Target, a putative bacterial cold shock protein A: MERGVVKWFDEEKGYGFVQSDVQSKDFFVHRSNVEDIEGVLEKGQRVEFEIGEGKRGPMAINVRSLQEEQA

Starting binder, an 86-residue minibinder: SSESDEELRRILMSLFSMFSSFKEGGGLSAAIESLSDDERAEKIRILRRIIRILEEELKEDVSAEEREEILAMMDVARTLIKALKS

The predicted pose of the binder on its target:
């Protein structure tokens, strides 16, 4: 389980990149792997995600909004 | 096998790192402008190989989700090729 922030996301093309909090590299994300409503992410959005295995290894999968305590 | 899978993973990581870096600055041109003609040609050859590999993946029985992901990765590679040729 990784935590990170959406670096950018192109709504029309349906993909973008997330930056991991702990790793020094970005992970590709496609809308089909976004669990939130509408499958859309926004720059600066906090997320949780998994790193794909096998041939999908460089991708973020099961991407969802990271909900932390908020006032 | 594991060596083949690891090579594919490494190549895809290189592709995503390159595209992410170029797109971050609002365009692909600055990093690409620093490349020699030989470096551009080499990157284009690698990107075309990646596209061929992804096309072979599409011939497999893949889920609708996997198909969309593969098509998106091919779009990334094609976008980079276009920028490298400009």
């Amino acid at each position: 389980m990784e935590r990170g922030v959406v670096k950018w996301f192109d709504e029309e093309k349906g993909y973008g990149f997330v930056q991991s909090d702990v790793q020094s590299k970005d992970f590709f994300v496609h809308r089909s792997n976004v669990e939130d409503i509408e499958g859309v992410l926004e720059k600066g959005q906090r997320v949780e995600f998994e790193i794909g295995e096998g041939k999908r290894g460089p991708m973020a999968i099961n991407v969802r909004s990271l909900q932390e305590e908020q006032a | 096998s594991s060596e083949s899978d690891e090579e594919l993973r490494r190549i895809l990581m290189s592709l995503f790192s390159m595209f992410s870096s170029f797109k971050e600055g609002g365009g692909l041109s600055a990093a690409i402008e620093s490349l020699s003609d030989d470096e551009r040609a080499e990157k284009i050859r690698i990107l075309r190989r990646i596209i061929r590999i992804l096309e072979e993946e599409l011939k497999e029985d893949v889920s609708a989700e996997e198909r969309e992901e593969i098509l998106a990765m091919m779009d990334v590679a094609r976008t980079l090729i276009k920028a490298l040729k400009s």

The site combines a strand surface rich in aromatics (target W8, Y15, F17, F27 and F28) with a loop running from target G52 to M59, which includes the basic K55 and R56. The binder meets it mainly through helices 1 and 4. All complexes described here are computer models, and every binding outcome is predicted from them rather than measured.

## Round 1: M13L and S20A

Binder M13 rests against target P58, and binder S20 hydrogen-bonds to target D26. With both replacements, predicted affinity is about the same, so the starting design remains the current lead.

L13 still meets P58. A20 lies against target K7, F17 and D26 and forms a backbone hydrogen bond to W8, which may offset the missing hydroxyl.

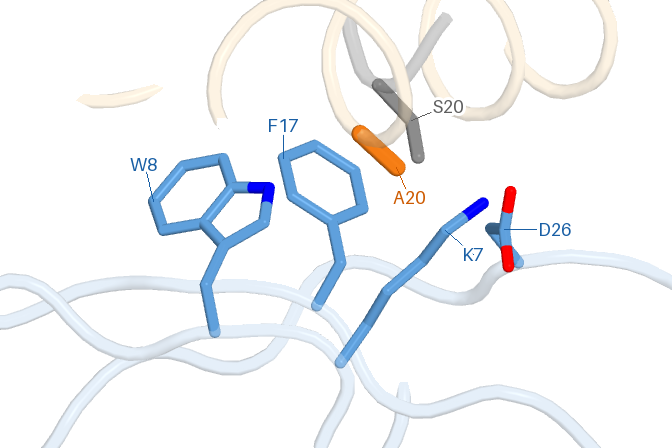
S20A beside target K7, W8, F17 and D26, with the old side chain gray, the new one orange and target residues blue. In every panel, a dashed line is a polar contact in that particular model; a bond that most other predictions lack is treated as absent in the text.

## Round 2: L8Y and E68R

Binder L8 touches target K55, while binder E68 only grazes target H30. The pair underperforms in silico and is dropped.

Y8 reaches both K55 and R56, and R68 remains marginal. Binder E57 trades its salt bridge with target K55 for one with R56. Added bulk beside this basic loop or added positive charge could be responsible, but the effects cannot be separated.

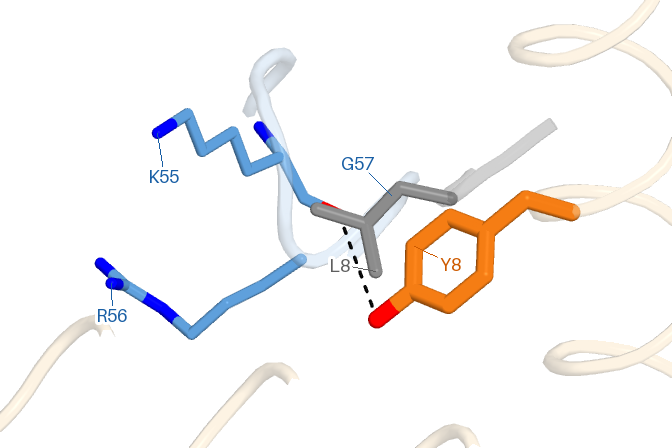
L8Y with target K55, R56 and G57.

## Round 3: R9Y and F16M

Binder R9 lies along target G54 and G57, and binder F16 contacts target F17, F28, P58 and M59. The modelled interaction is essentially unchanged, and neither replacement is kept.

Y9 meets target K55 and R56 instead. M16 retains F17 and F28, suggesting that a flexible hydrophobic chain can cover those rings, although one replacement could be masking the other.

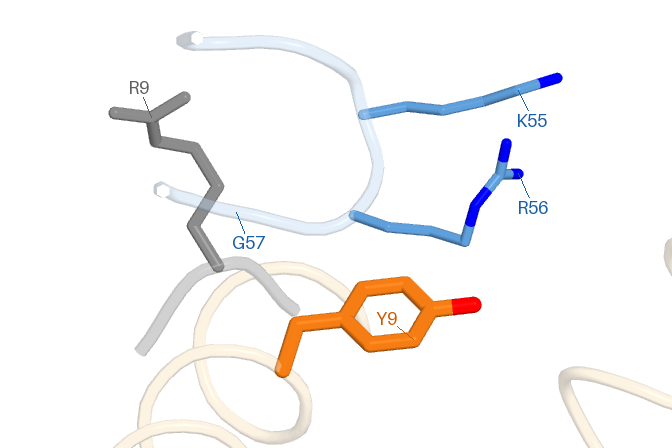
R9Y with target K55, R56 and G57, the old binder overlaid on the new pose.

## Round 4: M13L and I50W

Binder M13 contacts target P58, whereas I50, on binder helix 3, has no consistent partner on the target. Predicted affinity is higher, and both replacements enter the current lead.

L13 now touches target F27 as well as P58. W50 lies against target R56 and hydrogen-bonds to its backbone. Tryptophan offers longer reach and a ring NH, plausibly recruiting helix 3 to hold the loop. Round 1 hints that M13L contributes less, but neither replacement is tested alone.

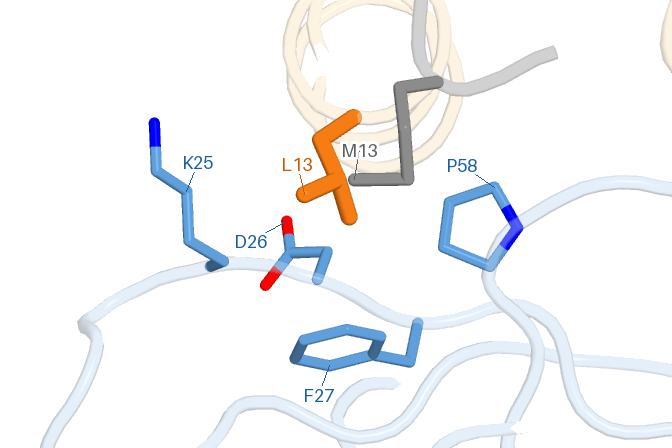
M13L with target K25, D26, F27 and P58.

## Round 5: M73Q

Binder M73 sits among target F28, R56 and M59. Glutamine here is predicted to strengthen binding and is carried forward.

Q73 keeps the F28 contact and hydrogen-bonds to the R56 backbone, while binder S17 gains a bond to the backbone of target D26. Glutamine is about as slender as methionine, so it probably fits the same space while giving an exposed backbone group a polar partner.

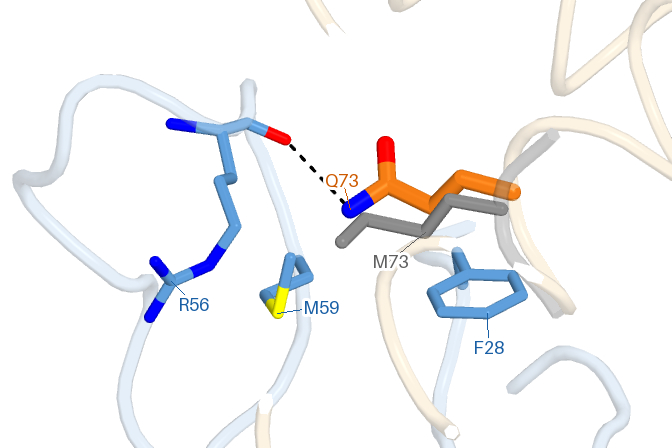
M73Q with target F28, R56 and M59.

## Round 6: L13N and D75P

In the current lead, L13 touches target K25, F27 and P58. Binder D75 forms a salt bridge with target K13, and both touches and hydrogen-bonds to target Y15. The modelled interaction gets much weaker, and the pair is discarded.

N13 retains only P58, P75 disengages, and binder A72 loses target Y15 and F28. Asparagine offers less nonpolar surface, while proline removes the charge and may distort helix 4. Either could contribute to the drop.

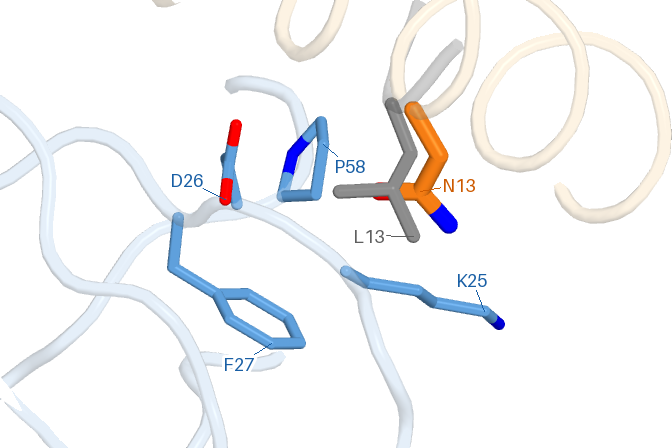
L13N with target K25, D26, F27 and P58.

## Round 7: E65P

Binder E65 leans against target S32. Proline leaves predicted affinity roughly level and is not adopted.

P65 merely brushes target H30 and S32, so the original contact seems to matter little. Its position near the start of helix 4 may explain why proline is tolerated.

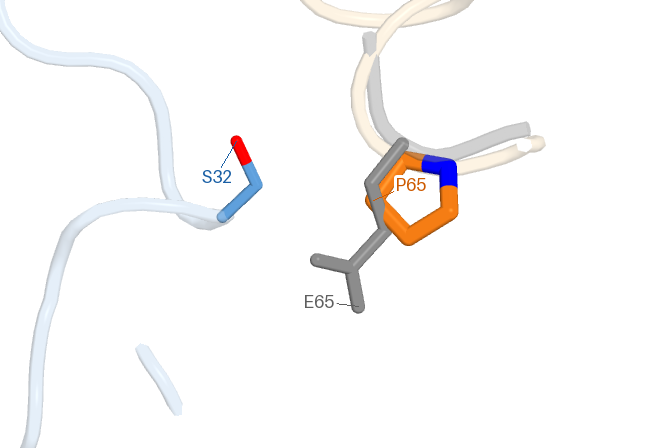
E65P with target S32.

## Round 8: E57I

Binder E57 now makes only glancing contact with target K55 and R56. The isoleucine variant performs much like the current lead in silico, and the lead stays.

I57 rests against K55, presumably using the lysine's hydrocarbon stem. This peripheral contact brings no evident benefit.

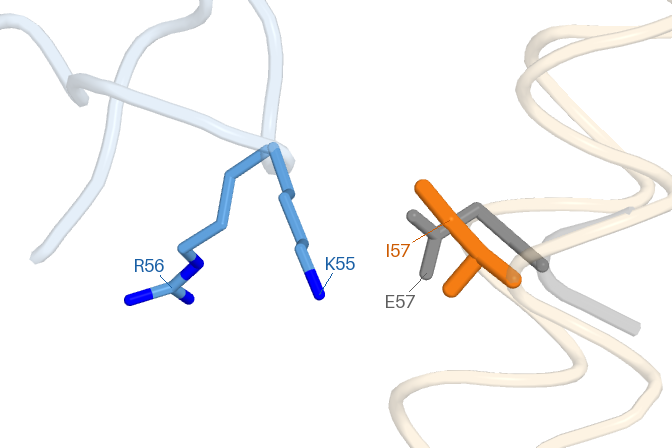
E57I with target K55 and R56.

## Round 9: E65D

This replacement shortens binder E65, the neighbor of target S32, while preserving its charge. No clear change in binding is predicted, so glutamate remains.

D65 still touches S32. Together with the proline result, this suggests an undemanding position.

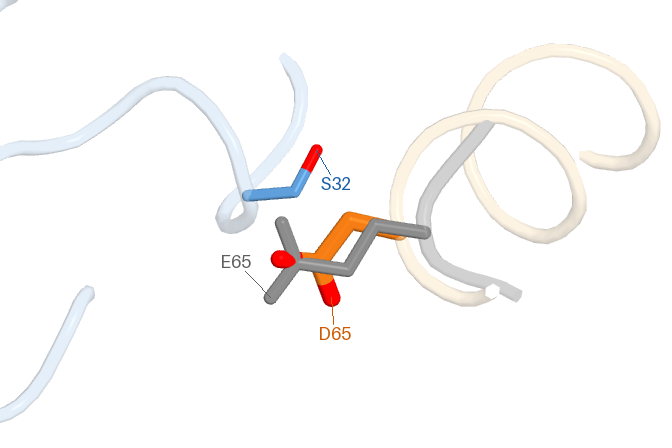
E65D with target S32.

## Round 10: E57D

Binder E57, loosely associated with target K55 and R56, becomes aspartate. The modelled interaction holds steady, and the replacement is set aside.

D57 forms a salt bridge with K55. Exposed charges are already well solvated by water, which may be why pairing them gains so little.

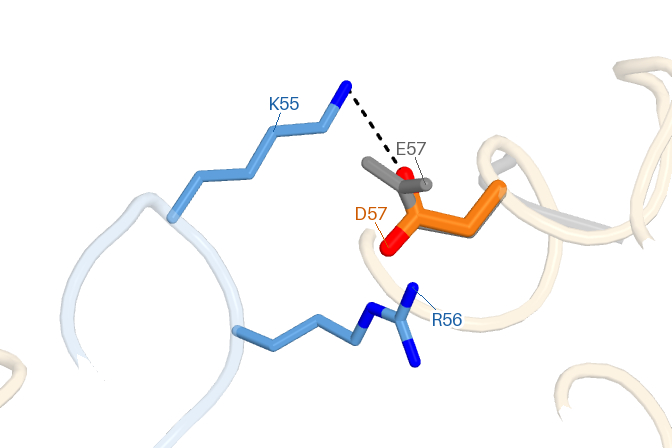
E57D with target K55 and R56.

## Round 11: L13Y

Binder L13 nestles against target K25, F27 and P58. Predicted affinity is lower with tyrosine, so leucine stays.

Y13 keeps K25 and P58 but loses F27. The long, rigid ring probably fits this hydrophobic patch less well than leucine or flexible methionine.

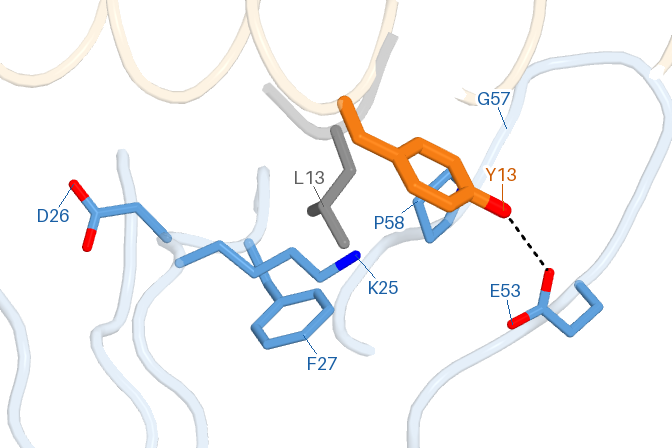
L13Y with target K25, F27, P58 and nearby residues.

## Round 12: E66K and Q73F

Binder E66 lies against target R56 and forms a salt bridge with it. Binder Q73 touches target F28 and bonds to the R56 backbone. Together the replacements underperform by a wide margin in silico, and both are rejected.

K66 hardly reaches R56. F73 contacts F28, R56 and M59 but cannot donate the hydrogen bond, and binder S17 loses its bond to target D26. Charge reversal beside an arginine and crowding at position 73 are both plausible causes.

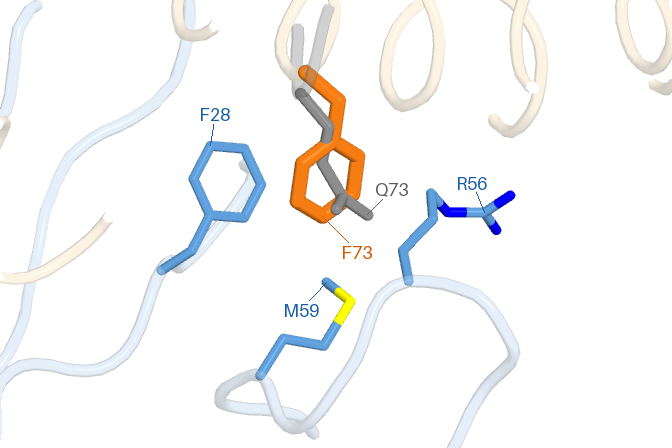
Q73F with target F28, R56 and M59.

## Round 13: Q73R

Only binder Q73 changes here, with its contact to target F28 and its bond to the R56 backbone. Arginine is predicted to weaken binding sharply and is not retained.

R73 touches F28, R56 and M59 and bonds to the backbones of R56 and G57. However, binder R9, S17 and S21 lose their hydrogen bonds to target G54, D26 and K7, respectively. Hydrogen bonding at position 73 is evidently not enough: a longer, positive side chain beside R56 may unsettle the wider interface.

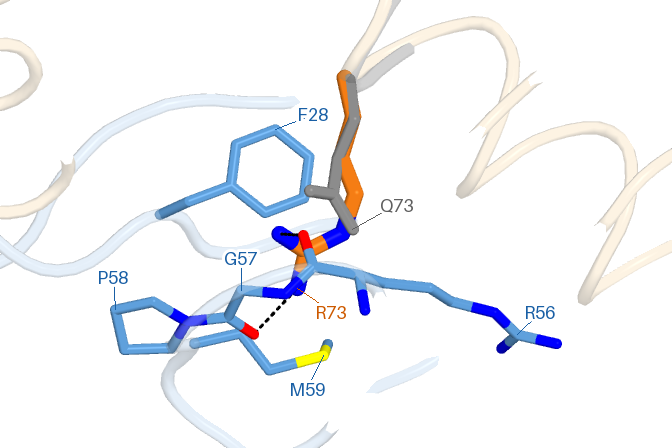
Q73R with target F28, R56, G57, P58 and M59.

## Round 14: S17T and L54W

Binder S17 hydrogen-bonds to the backbone of target D26, and binder L54 makes no lasting contact with the target. The modelled interaction gets stronger, and this variant becomes the current lead.

T17 preserves the bond and, with its extra methyl group, also rests against target K25 and D26. W54 reaches from helix 3 to hydrogen-bond with the R56 backbone. Both add contact near an existing anchor, and either or both could account for the gain.

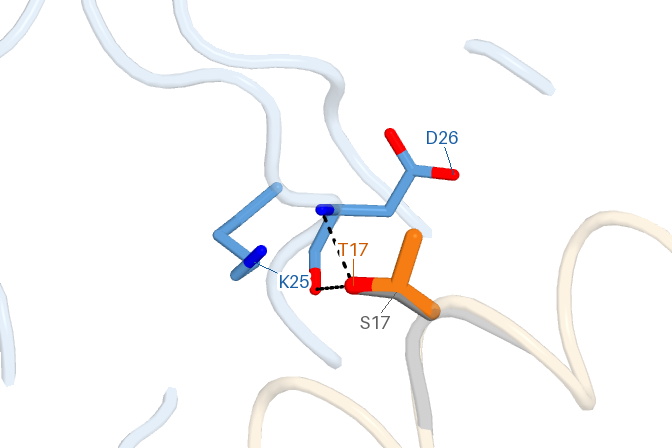
S17T with target K25 and D26.

## Round 15: S20A

Binder S20 now touches target F17 and D26, hydrogen-bonds to W8 and D26, and also binds W8 through a backbone hydrogen bond. Alanine makes little difference to predicted affinity, so serine stays.

A20 keeps the backbone bond and the contacts with F17 and D26, while binder E24 loses its salt bridge to target K7. The hydroxyl appears dispensable, and a small, close-fitting side chain may be sufficient.

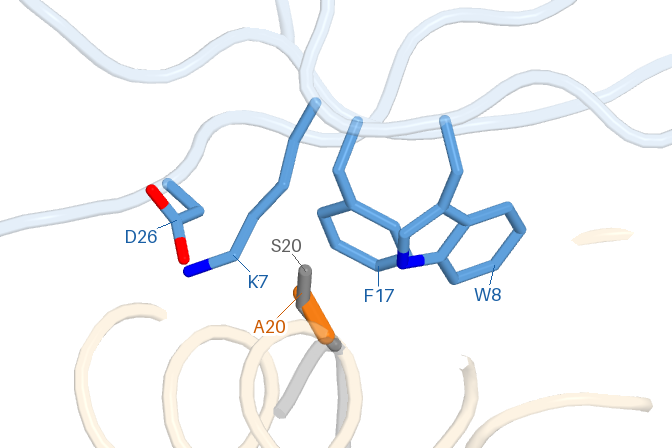
S20A with target K7, W8, F17 and D26.

## Round 16: S20A and S21T

Binder S20, which engages target W8, F17 and D26, changes alongside binder S21, a hydrogen-bond partner of target K7. The pair roughly matches the current lead in silico and is not taken forward.

A20 behaves as before, and T21 maintains the K7 bond, as its hydroxyl allows. Binder E24 shifts from K7 to W8, suggesting that this edge can rearrange at little cost.

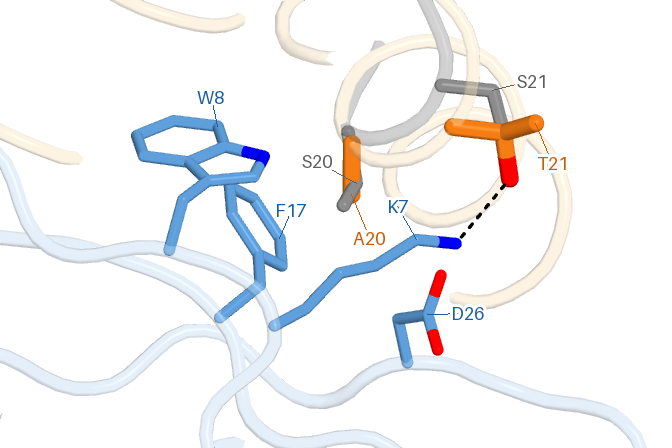
S20A and S21T with target K7, W8, F17 and D26.

## Round 17: S86Q

S86, the binder's C-terminal residue, does not engage the target. Predicted binding is about as strong with glutamine, and the current lead stands.

Q86 also stays clear of the interface, which probably explains the result. A salt bridge appears between binder E57 and target K55, again without apparent benefit.

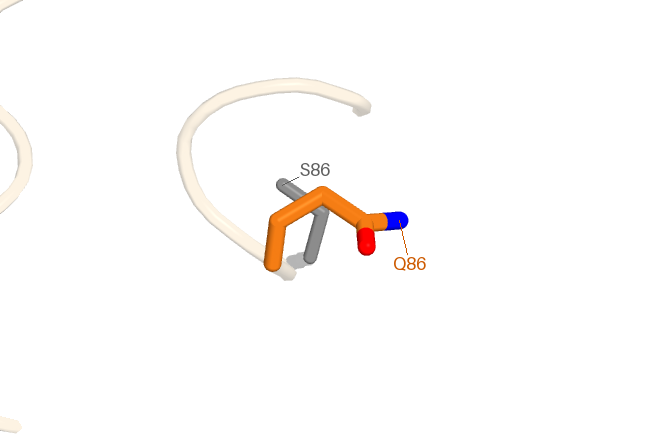
S86Q, with no target residue near enough to draw.

## Round 18: Q73W

Tryptophan takes the place of binder Q73, between target F28 and the R56 backbone. Predicted affinity is far lower, so glutamine is kept.

W73 touches F28, R56, G57 and M59 but lacks the backbone bond. Binder W50 loses its contact with G57, and W54 its bond to R56. The large ring probably disturbs the loop's fit against helix 3, consistent with the poor results for other large residues here.

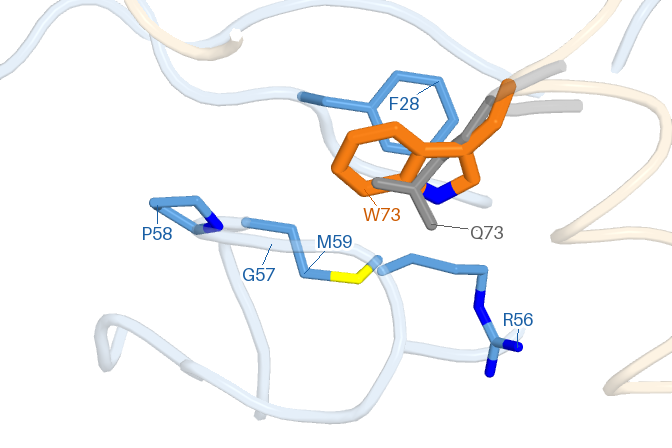
Q73W with target F28, R56, G57, P58 and M59.

## What this target wants from a binder

The best design overall comes from round 14 and carries M13L, S17T, I50W, L54W and M73Q. It far outperforms the starting binder in silico, and its interface is modelled with confidence.

Final sequence: SSESDEELRRILLSLFTMFSSFKEGGGLSAAIESLSDDERAEKIRILRRWIRIWEEELKEDVSAEEREEILAQMDVARTLIKALKS

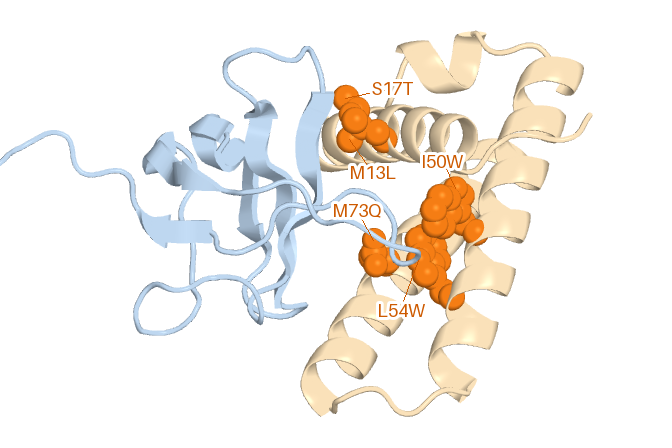
The whole final complex, with the target pale blue, the binder pale orange and side chains that differ from the start as orange spheres.

The predictions favor hydrophobic coverage of the target's aromatic surface. Binder L13 meets target F27 and P58, F16 covers F17 and F28, F19 covers W8 and F17, and A72 and V76 lie against Y15 and F28. Position 13 suits a medium-sized aliphatic side chain. Alongside these, binder T17 supplies a hydrogen bond to the target D26 backbone, and position 20 accepts a small serine or alanine.

They also favor holding the target loop through its backbone. Binder R9 bonds to G52 and G54, Q73 and W54 bond to R56, and W50 rests against G57. The clearest individual preference is for slender, neutral, polar glutamine at position 73. The helix 3 tryptophans look useful, though each arrives with another replacement.

The models argue against tyrosine at binder position 13 and bulky or positive residues at 73. Acidic E66 and D75, paired with target R56 and K13, are prudent to keep, although their losses occur only in double replacements. The changes tried at binder positions 57, 65 and 86 offer no clear predicted gain, and extra contacts at one position can come at the expense of the surrounding fit.